Target, bacterial translation initiation factor IF-3: MKTEEVAIKRTLRVNEQIRVPKVRVVGPDGKQIGIMDTRAALRLAEEYNLDLVEVSPNSHPPVCRIMDYGKYRYEQAKKEREARKKQHTFTVKGIRLTPITEDHDFQFKMRHARNFLLEGNKVRITVRLRGREKGRQELGYRMLERALAELADVGSAEGKIEVQEGGQITVTVAPRK

Starting design, a 63-residue minibinder: SEEERRDNLEMDLIWVKFELIFFPQTREKVDEEYRKIHEKHGFSEEFLQRHLAEFYAEVAAQQ

The predicted pose of the binder on its target:
Amino acid sequence: MKTEEVAIKRTLRVNEQIRVPKVRVVGPDGKQIGIMDTRAALRLAEEYNLDLVEVSPNSHPPVCRIMDYGKYRYEQAKKEREARKKQHTFTVKGIRLTPITEDHDFQFKMRHARNFLLEGNKVRITVRLRGREKGRQELGYRMLERALAELADVGSAEGKIEVQEGGQITVTVAPRK
Amino acid sequence: SEEERRDNLEMDLIWVKFELIFFPQTREKVDEEYRKIHEKHGFSEEFLQRHLAEFYAEVAAQQ
């Protein structure tokens, strides 16, 4: 079952960008003030020393709220940065391989990767190609495919195998539910 | 009145929709917020489901 994110894609109008003739106005406290000409709404926002923000353009008439828009944007950006930090403290563990990683060392690293996945962490597996190996990317793909097969019961690839600068080929493995 | 109740519902939903411009949410979270507000104003589950369907149709039409 795929979780879809819901977002509204819309150009936001603030202050003089609001071109409709009439709007319904909500005050800073969230209480409805009334329907008025847009110019009157702009003057009212100026009296509060705040902004007029078109929060619902599809309403009839459109609904605008008097609010400190700059502060709102700052607080939302701050919330988003904090949410990203929480995601980062969970949980991508790195495993490094080469195209010639011997079977014993490979199995050792796969046991670590398995444990990371069982603990709920993602695992980023990187194969580093050196020198002439950079022209033979299939060697890195084969090693990553082998790793993915070894971990198939506990994880699955998240996205595509990526080739990065410096001859690195990388895949991220997410825990299986 | 029923018209006033509906208007109050729509006014409460405005903030939910406004924040979706800046911060995407899962369908589960949006459904939960819609349900809370619909229950606050005394609307039935059948009305809620129809209203959600209309909302998601509007969101899809943005594409």

Binder helix 1 lies across a largely hydrophobic target surface formed by strand residues V53, V55, V63 and M67, loop residue L12 and helix residues Y69 and Y72. The target's N-terminal segment, from T3 to R10, meets all three binder helices and the loop after helix 1. All structures here are computed rather than measured, as is every verdict on whether a substitution strengthens binding, weakens it or leaves it unchanged. Substitutions are always in the binder.

Round 1 introduces W15→M and I21→V, which together likely win on binding against the starting design. The bulky W15 rests on target R65, M67 and Y72, whereas the slimmer, flexible methionine meets target V55. V21 retains target I8 and R10 and adds L12. A better hydrophobic fit may outweigh the loss of the salt bridge from binder D7 to target R24, although this round does not separate the substitutions. Both are carried forward.

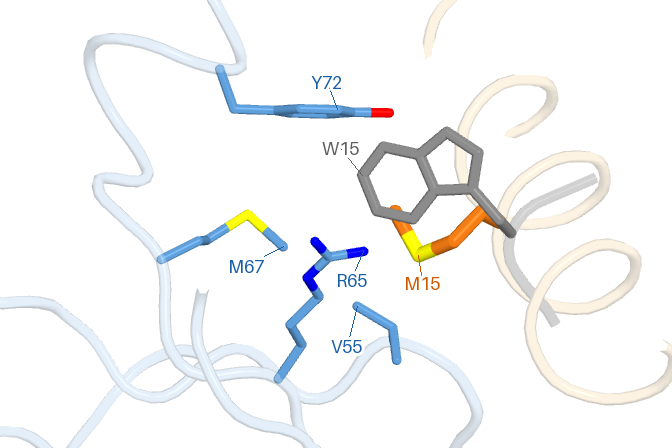
W15→M beside target V55, R65, M67 and Y72, with the old side chain in gray, the new one in orange and target residues in blue. Dashes in these pictures mark polar contacts in a single prediction; the description keeps to bonds found in a majority of the models.

In round 2, the F18→L variant is predicted to bind about as well as the best design so far. Leucine gives up target V53 but retains L12, V55 and Y72, suggesting that an aliphatic side chain can do much of the ring's work here. F18 stays.

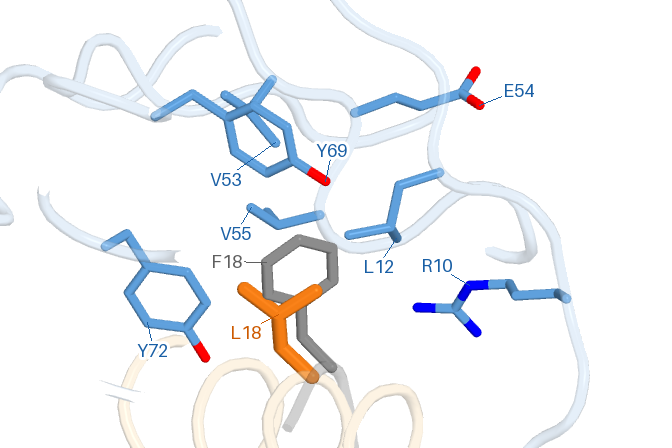
F18→L with target L12, V53, V55, Y69 and Y72.

Round 3 assesses D7→E, E19→D, L20→M and F23→S, and computed binding is about as strong as that of the best design so far. S23 trades nonpolar contact with target Q76, A77 and E80 for a hydrogen bond to E80, and D19 gains one to target Y72. M20 still touches target V6 and I8 but lacks the backbone hydrogen bond to I8, while position 7 loosens its contact with target Q32. Gains and losses may cancel, and none of the four is kept.

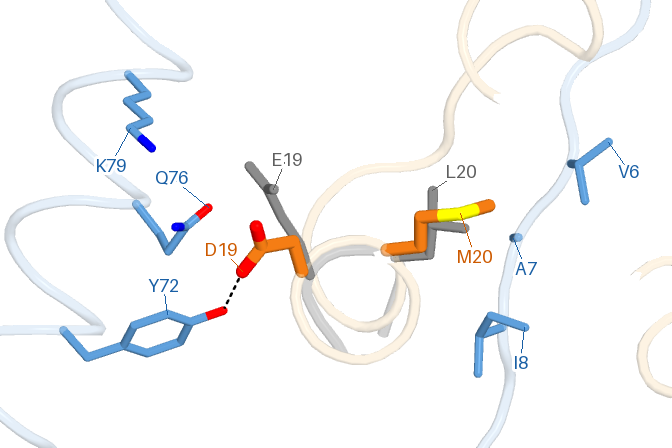
L20→M and E19→D with target V6, I8, Y72 and Q76.

The round 4 variant, with K17→V, L20→K, Y56→D and E58→D, looks in the predictions like a far worse binder than the best design so far. It cannot be placed reliably on the target, so its contacts are unknown. The original K17, L20 and Y56 together cover target V6 and I8, and E58 hydrogen-bonds to target N58. New charges beside the nonpolar V6 and I8 are a plausible liability. The set is discarded.

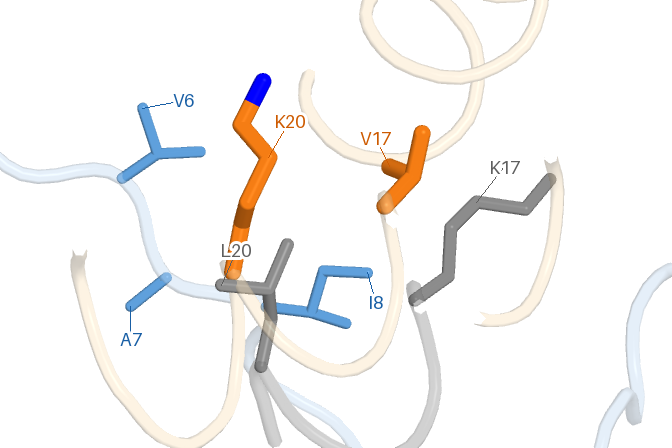
L20→K and K17→V laid onto the earlier design's pose, near target V6, A7 and I8.

In round 5, F18→L with Q62→H appears to compromise predicted binding. L18 again loses target V53. Q62 lies against target K9 and hydrogen-bonds to the backbone of A7 and K9, whereas histidine finds no lasting partner. Because F18→L alone is about neutral, the loss probably reflects Q62→H, at least alongside L18. Neither is retained.

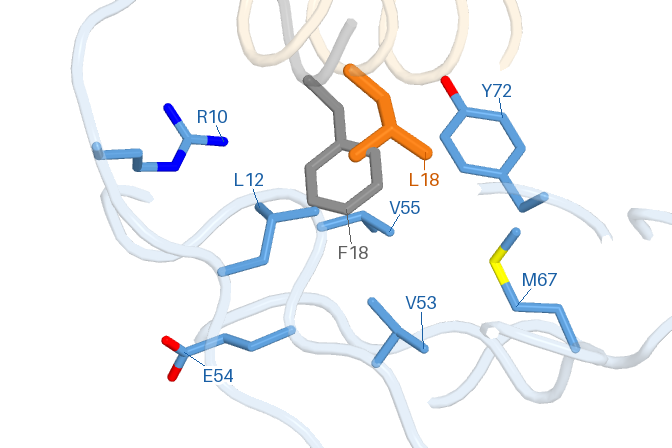
F18→L with target L12, V53, V55, M67 and Y72.

Round 6 combines E19→H, V21→T, Q25→K and Q62→S, which are predicted to win on binding against the best design so far. Where E19 only grazes the target helix, H19 rests on its Q76 and forms a hydrogen bond there. K25 keeps the backbone hydrogen bond with target V6 and adds a salt bridge to E80. T21 retains target L12, leaves I8 and hydrogen-bonds to R10, while S62 preserves the bond to the target backbone at K9 but not A7. Better polar pairing may explain the gain, though no single substitution can be credited. All four are carried forward.

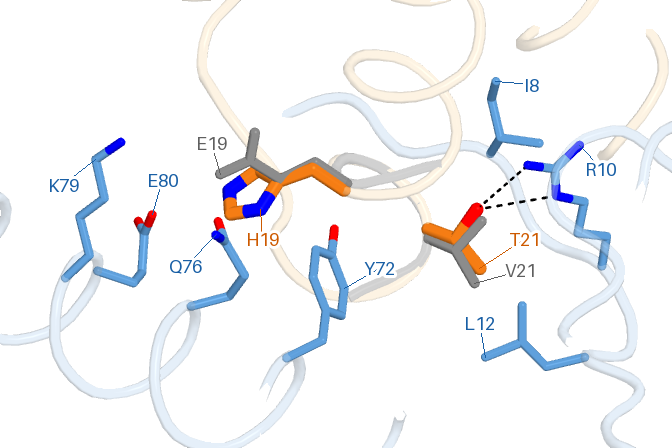
V21→T and E19→H with target I8, R10, L12, Q76 and E80.

In round 7, the variant carrying E10→N, F18→S, R27→H and F55→Y is expected to bind the target far worse. F18 touches target L12, V53, V55, M67 and Y72, of which the small, polar serine reaches only V55, probably leaving the hydrophobic patch poorly filled. N10 also forfeits a salt bridge to target R24. H27 settles on target V6, while Y55 leaves V6 and keeps I8. The damage may be shared, and the set is dropped.

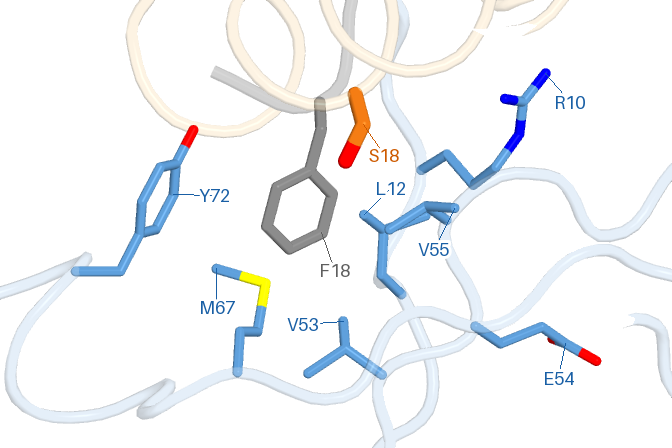
F18→S with target L12, V53, V55, M67 and Y72.

Round 8 assesses F18→M, F23→M, K25→Y and S62→Y, and modelled binding is far weaker than that of the best design so far. M18 keeps most of the ring's partners, exchanging target V53 for Y69, but M23 loses target Q76 and A77. Y25 cannot form the salt bridge to target E80, and Y62 replaces the hydrogen bond to the target's K9 backbone with one to R10. Several modest losses may add up. None of the four is kept.

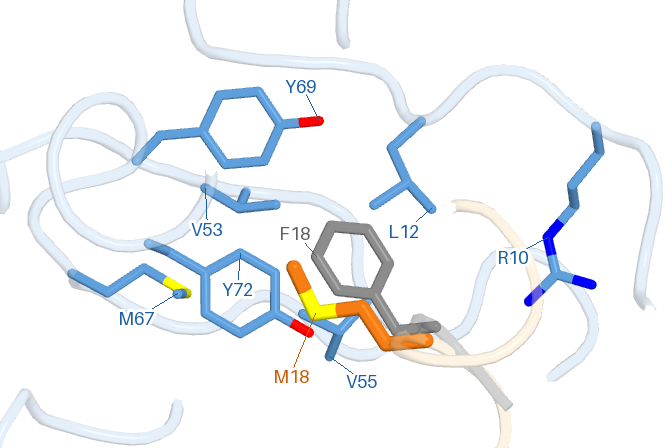
F18→M with target L12, V53, V55, M67, Y69 and Y72.

With F18→W, R27→D, K29→Q and F55→L, the round 9 variant looks computationally like a far worse binder than the best design so far. No dependable complex emerges. Binder R27 and K29 only skim the target beforehand, so suspicion falls more on enlarging F18 in the central patch or shrinking F55 against target V6 and I8. The variant is set aside.

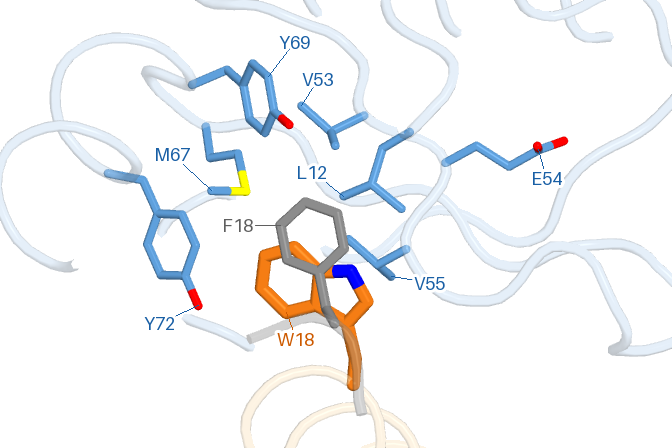
F18→W with target L12, V53, V55, M67, Y69 and Y72.

In round 10, M11→Y, F22→D, P24→H and V59→F appear to compromise predicted binding severely, and the binder's placement becomes uncertain. F22 lies among target L12, Y69, Y72 and R73, where a carboxylate would probably be costly to bury. The other substitutions put rings of greater bulk where M11 meets target V26, P24 meets target E5 and A7, and V59 meets target V6. Any could contribute, and all are discarded.

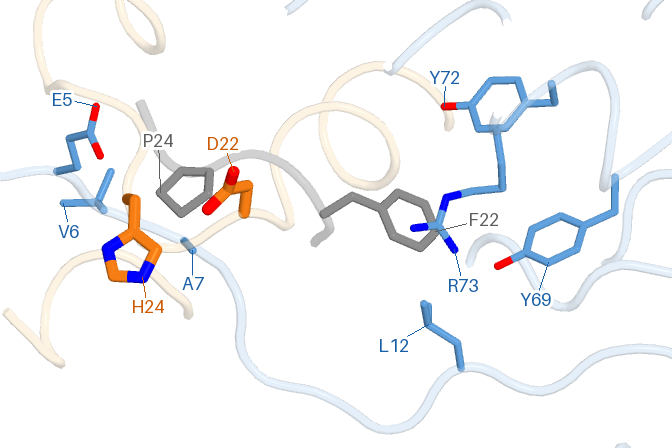
F22→D and P24→H laid onto the earlier design's pose, near target E5, A7, L12, Y69, Y72 and R73.

Round 11 brings T21→Q, K25→M, H38→F and S62→Q, which likely tie with the best design so far on computed binding. Q21 lies against target I8 and R10 but lacks threonine's hydrogen bond and L12 contact, and M25 loses the salt bridge to target E80. In return, Q62 bonds to the target backbone at both A7 and K9, and binder L20 regains target V6 and I8. Position 38 has no stable partner in either form. The exchanges seem to balance, and none is adopted.

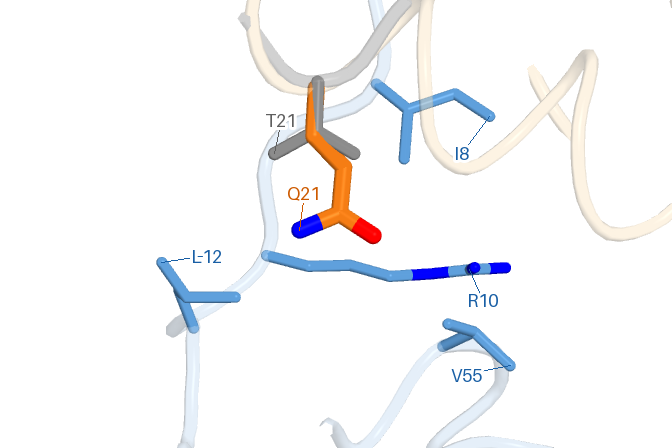
T21→Q with target I8, R10, L12 and V55.

In round 12, the F22→L variant is predicted to bind the target far better. Leucine keeps target L12 and Y72 while giving up Y69 and R73, so its own contacts do not explain the gain. Elsewhere, binder E58 gains a salt bridge to target R10 as T21 loses its hydrogen bond to that residue, and binder V59 settles on target A7 and I8. The smaller side chain may let the whole binder seat more favorably. L22 is carried forward.

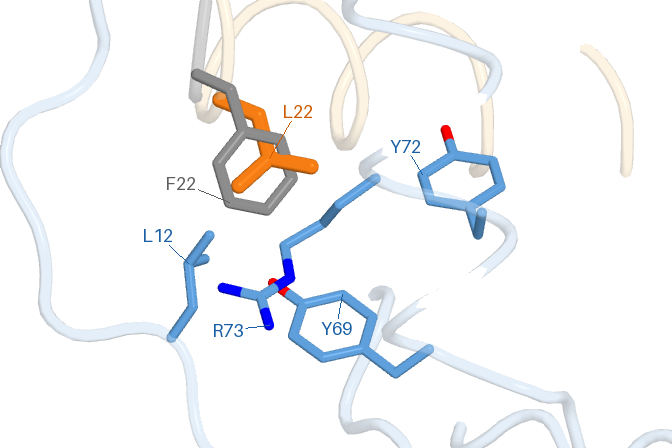
F22→L with target L12, Y69, Y72 and R73.

Round 13 assesses L22→V with E58→D, and the variant is computed to bind far less strongly than the best design so far. V22 touches target R73 instead of L12 and Y72. D58 keeps its charge but loses the salt bridge to target R10, the hydrogen bond to target N58 and the contact with I8. Both side chains may simply be too short, although their effects cannot be separated. Neither is kept.

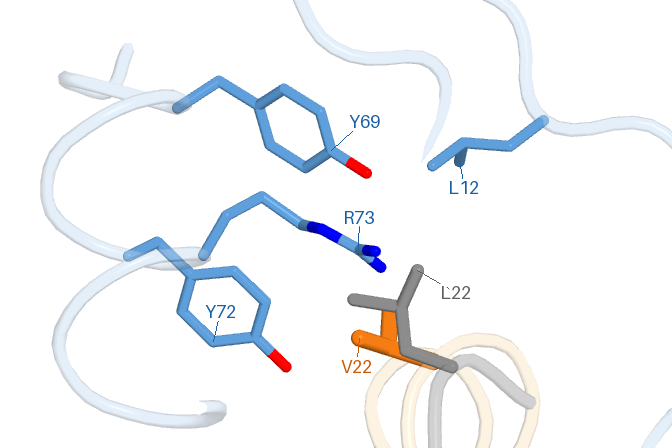
L22→V with target L12, Y69, Y72 and R73.

The round 14 variant, with M11→V, T26→S, V59→Y and S62→I, looks in the model like a far worse binder than the best design so far. V11 retains target V26 and adds Q32. However, S26 lets go of target T3, Y59 only brushes target A7 and I8 where valine sits firmly, and I62 has no hydroxyl to bond to the target's K9 backbone. A looser hold on the N-terminal segment is the likely cause, and the set is dropped.

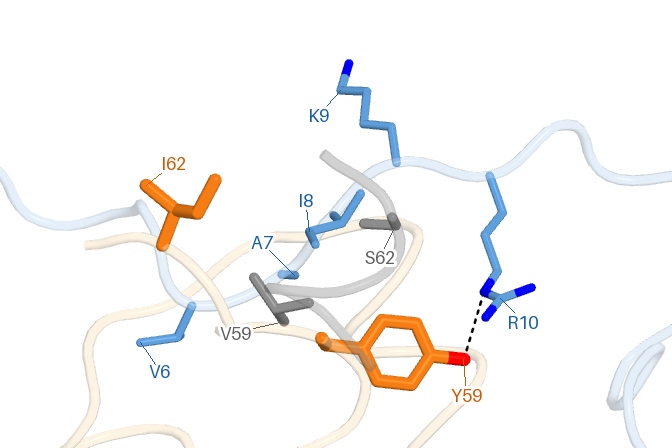
V59→Y and S62→I with target V6, A7, I8, K9 and R10.

In round 15, R27→L and K29→L appear to weaken predicted binding. Unlike the marginal R27, L27 touches target K2 and V6 and makes backbone hydrogen bonds with target K2 and E4. Position 29 remains at the fringe of target Q87. These contacts do not account for the result, though binder P24 loses target A7, and binder F55 and E58 lose target I8, which may reflect a less favorable path for the N-terminal segment. The pair is not retained.

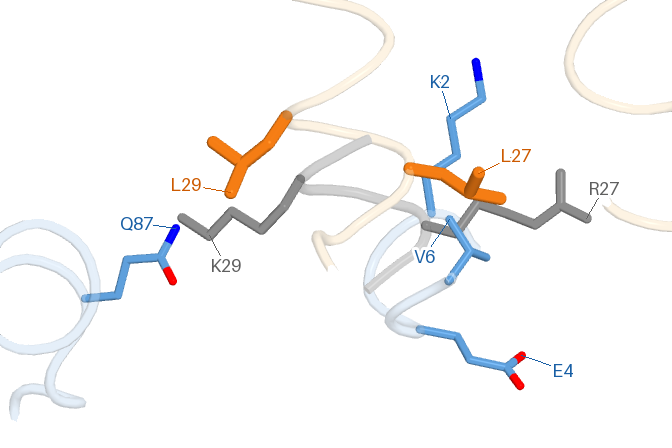
R27→L and K29→L with target K2, E4, V6 and Q87.

Round 16 tests F18→W alone, which is predicted to lose heavily on binding against the best design so far. Tryptophan keeps target V53, V55, Y69 and Y72 but exchanges L12 for M67. Along the same helix, binder E10, M11 and M15 lose target R24, V26 and Y72, respectively. The indole may be too large to fit without shifting helix 1, which could also contribute to round 9. F18 stays.

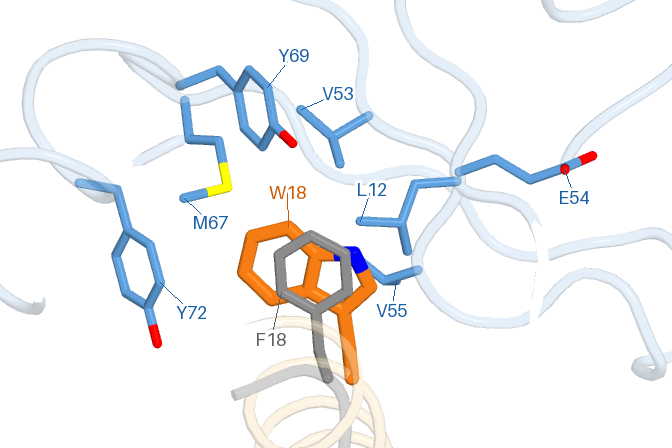
F18→W among target L12, V53, V55, M67, Y69 and Y72.

In round 17, M15→W appears to compromise modelled binding severely. The restored tryptophan returns to target R65, M67 and Y72 and gives up methionine's contact with V55. Binder E10 and M11 again lose target R24 and V26, suggesting that bulk here also displaces helix 1. This isolated reversal supports a role for W15→M in the gain of round 1, and M15 stays.

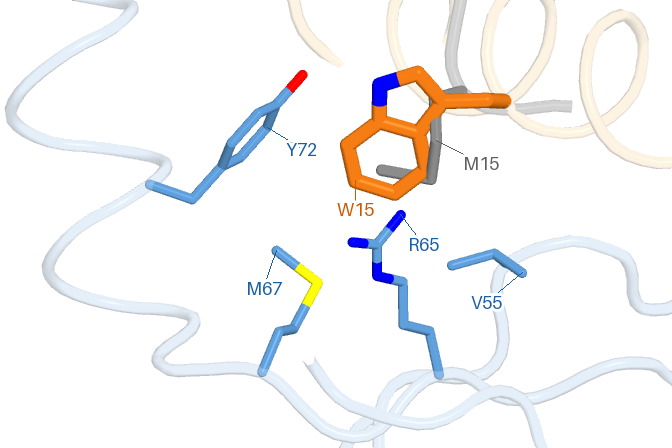
M15→W with target V55, R65, M67 and Y72.

The best design overall is that of round 12, which differs from the start by W15→M, E19→H, I21→T, F22→L, Q25→K and Q62→S. It is predicted to bind far better than the starting design, and its interface is modelled with confidence.

Final design: SEEERRDNLEMDLIMVKFHLTLFPKTREKVDEEYRKIHEKHGFSEEFLQRHLAEFYAEVAASQ

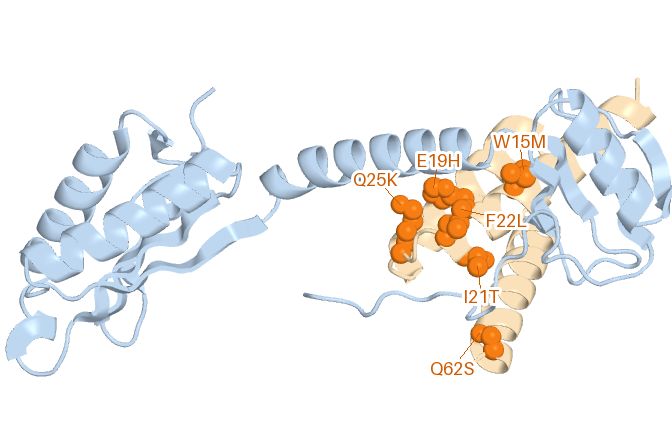
The whole final complex, with the target in pale blue, the binder in pale orange and the side chains that differ from the start as orange spheres.

For this target, the predictions favor moderately sized hydrophobic side chains on binder helix 1, facing target L12, V55 and Y72. The clearest evidence, from single substitutions, supports methionine over tryptophan at 15, phenylalanine or leucine over tryptophan at 18, and leucine over phenylalanine at 22. Binder M11, I14 and F23 extend this surface.

Around it, the favored design has polar side chains that reach specific partners: binder E10 to target R24, H19 to target Q76 and E80, K25 to target E80, and E58 to target R10 and N58. It holds the target's N-terminal segment through the backbone of binder residue 25, nonpolar F55 and V59, and a side chain at 62 that can hydrogen-bond to the K9 backbone, as serine and glutamine both do. These preferences are less certain because they come from combined substitutions.

The predictions argue most directly against tryptophan at binder positions 15 and 18. More tentatively, they disfavor serine at 18, valine or aspartate at 22, a shorter acid at 58, charges facing target V6 and I8, and replacements at 59 or 62 that release the N-terminal segment.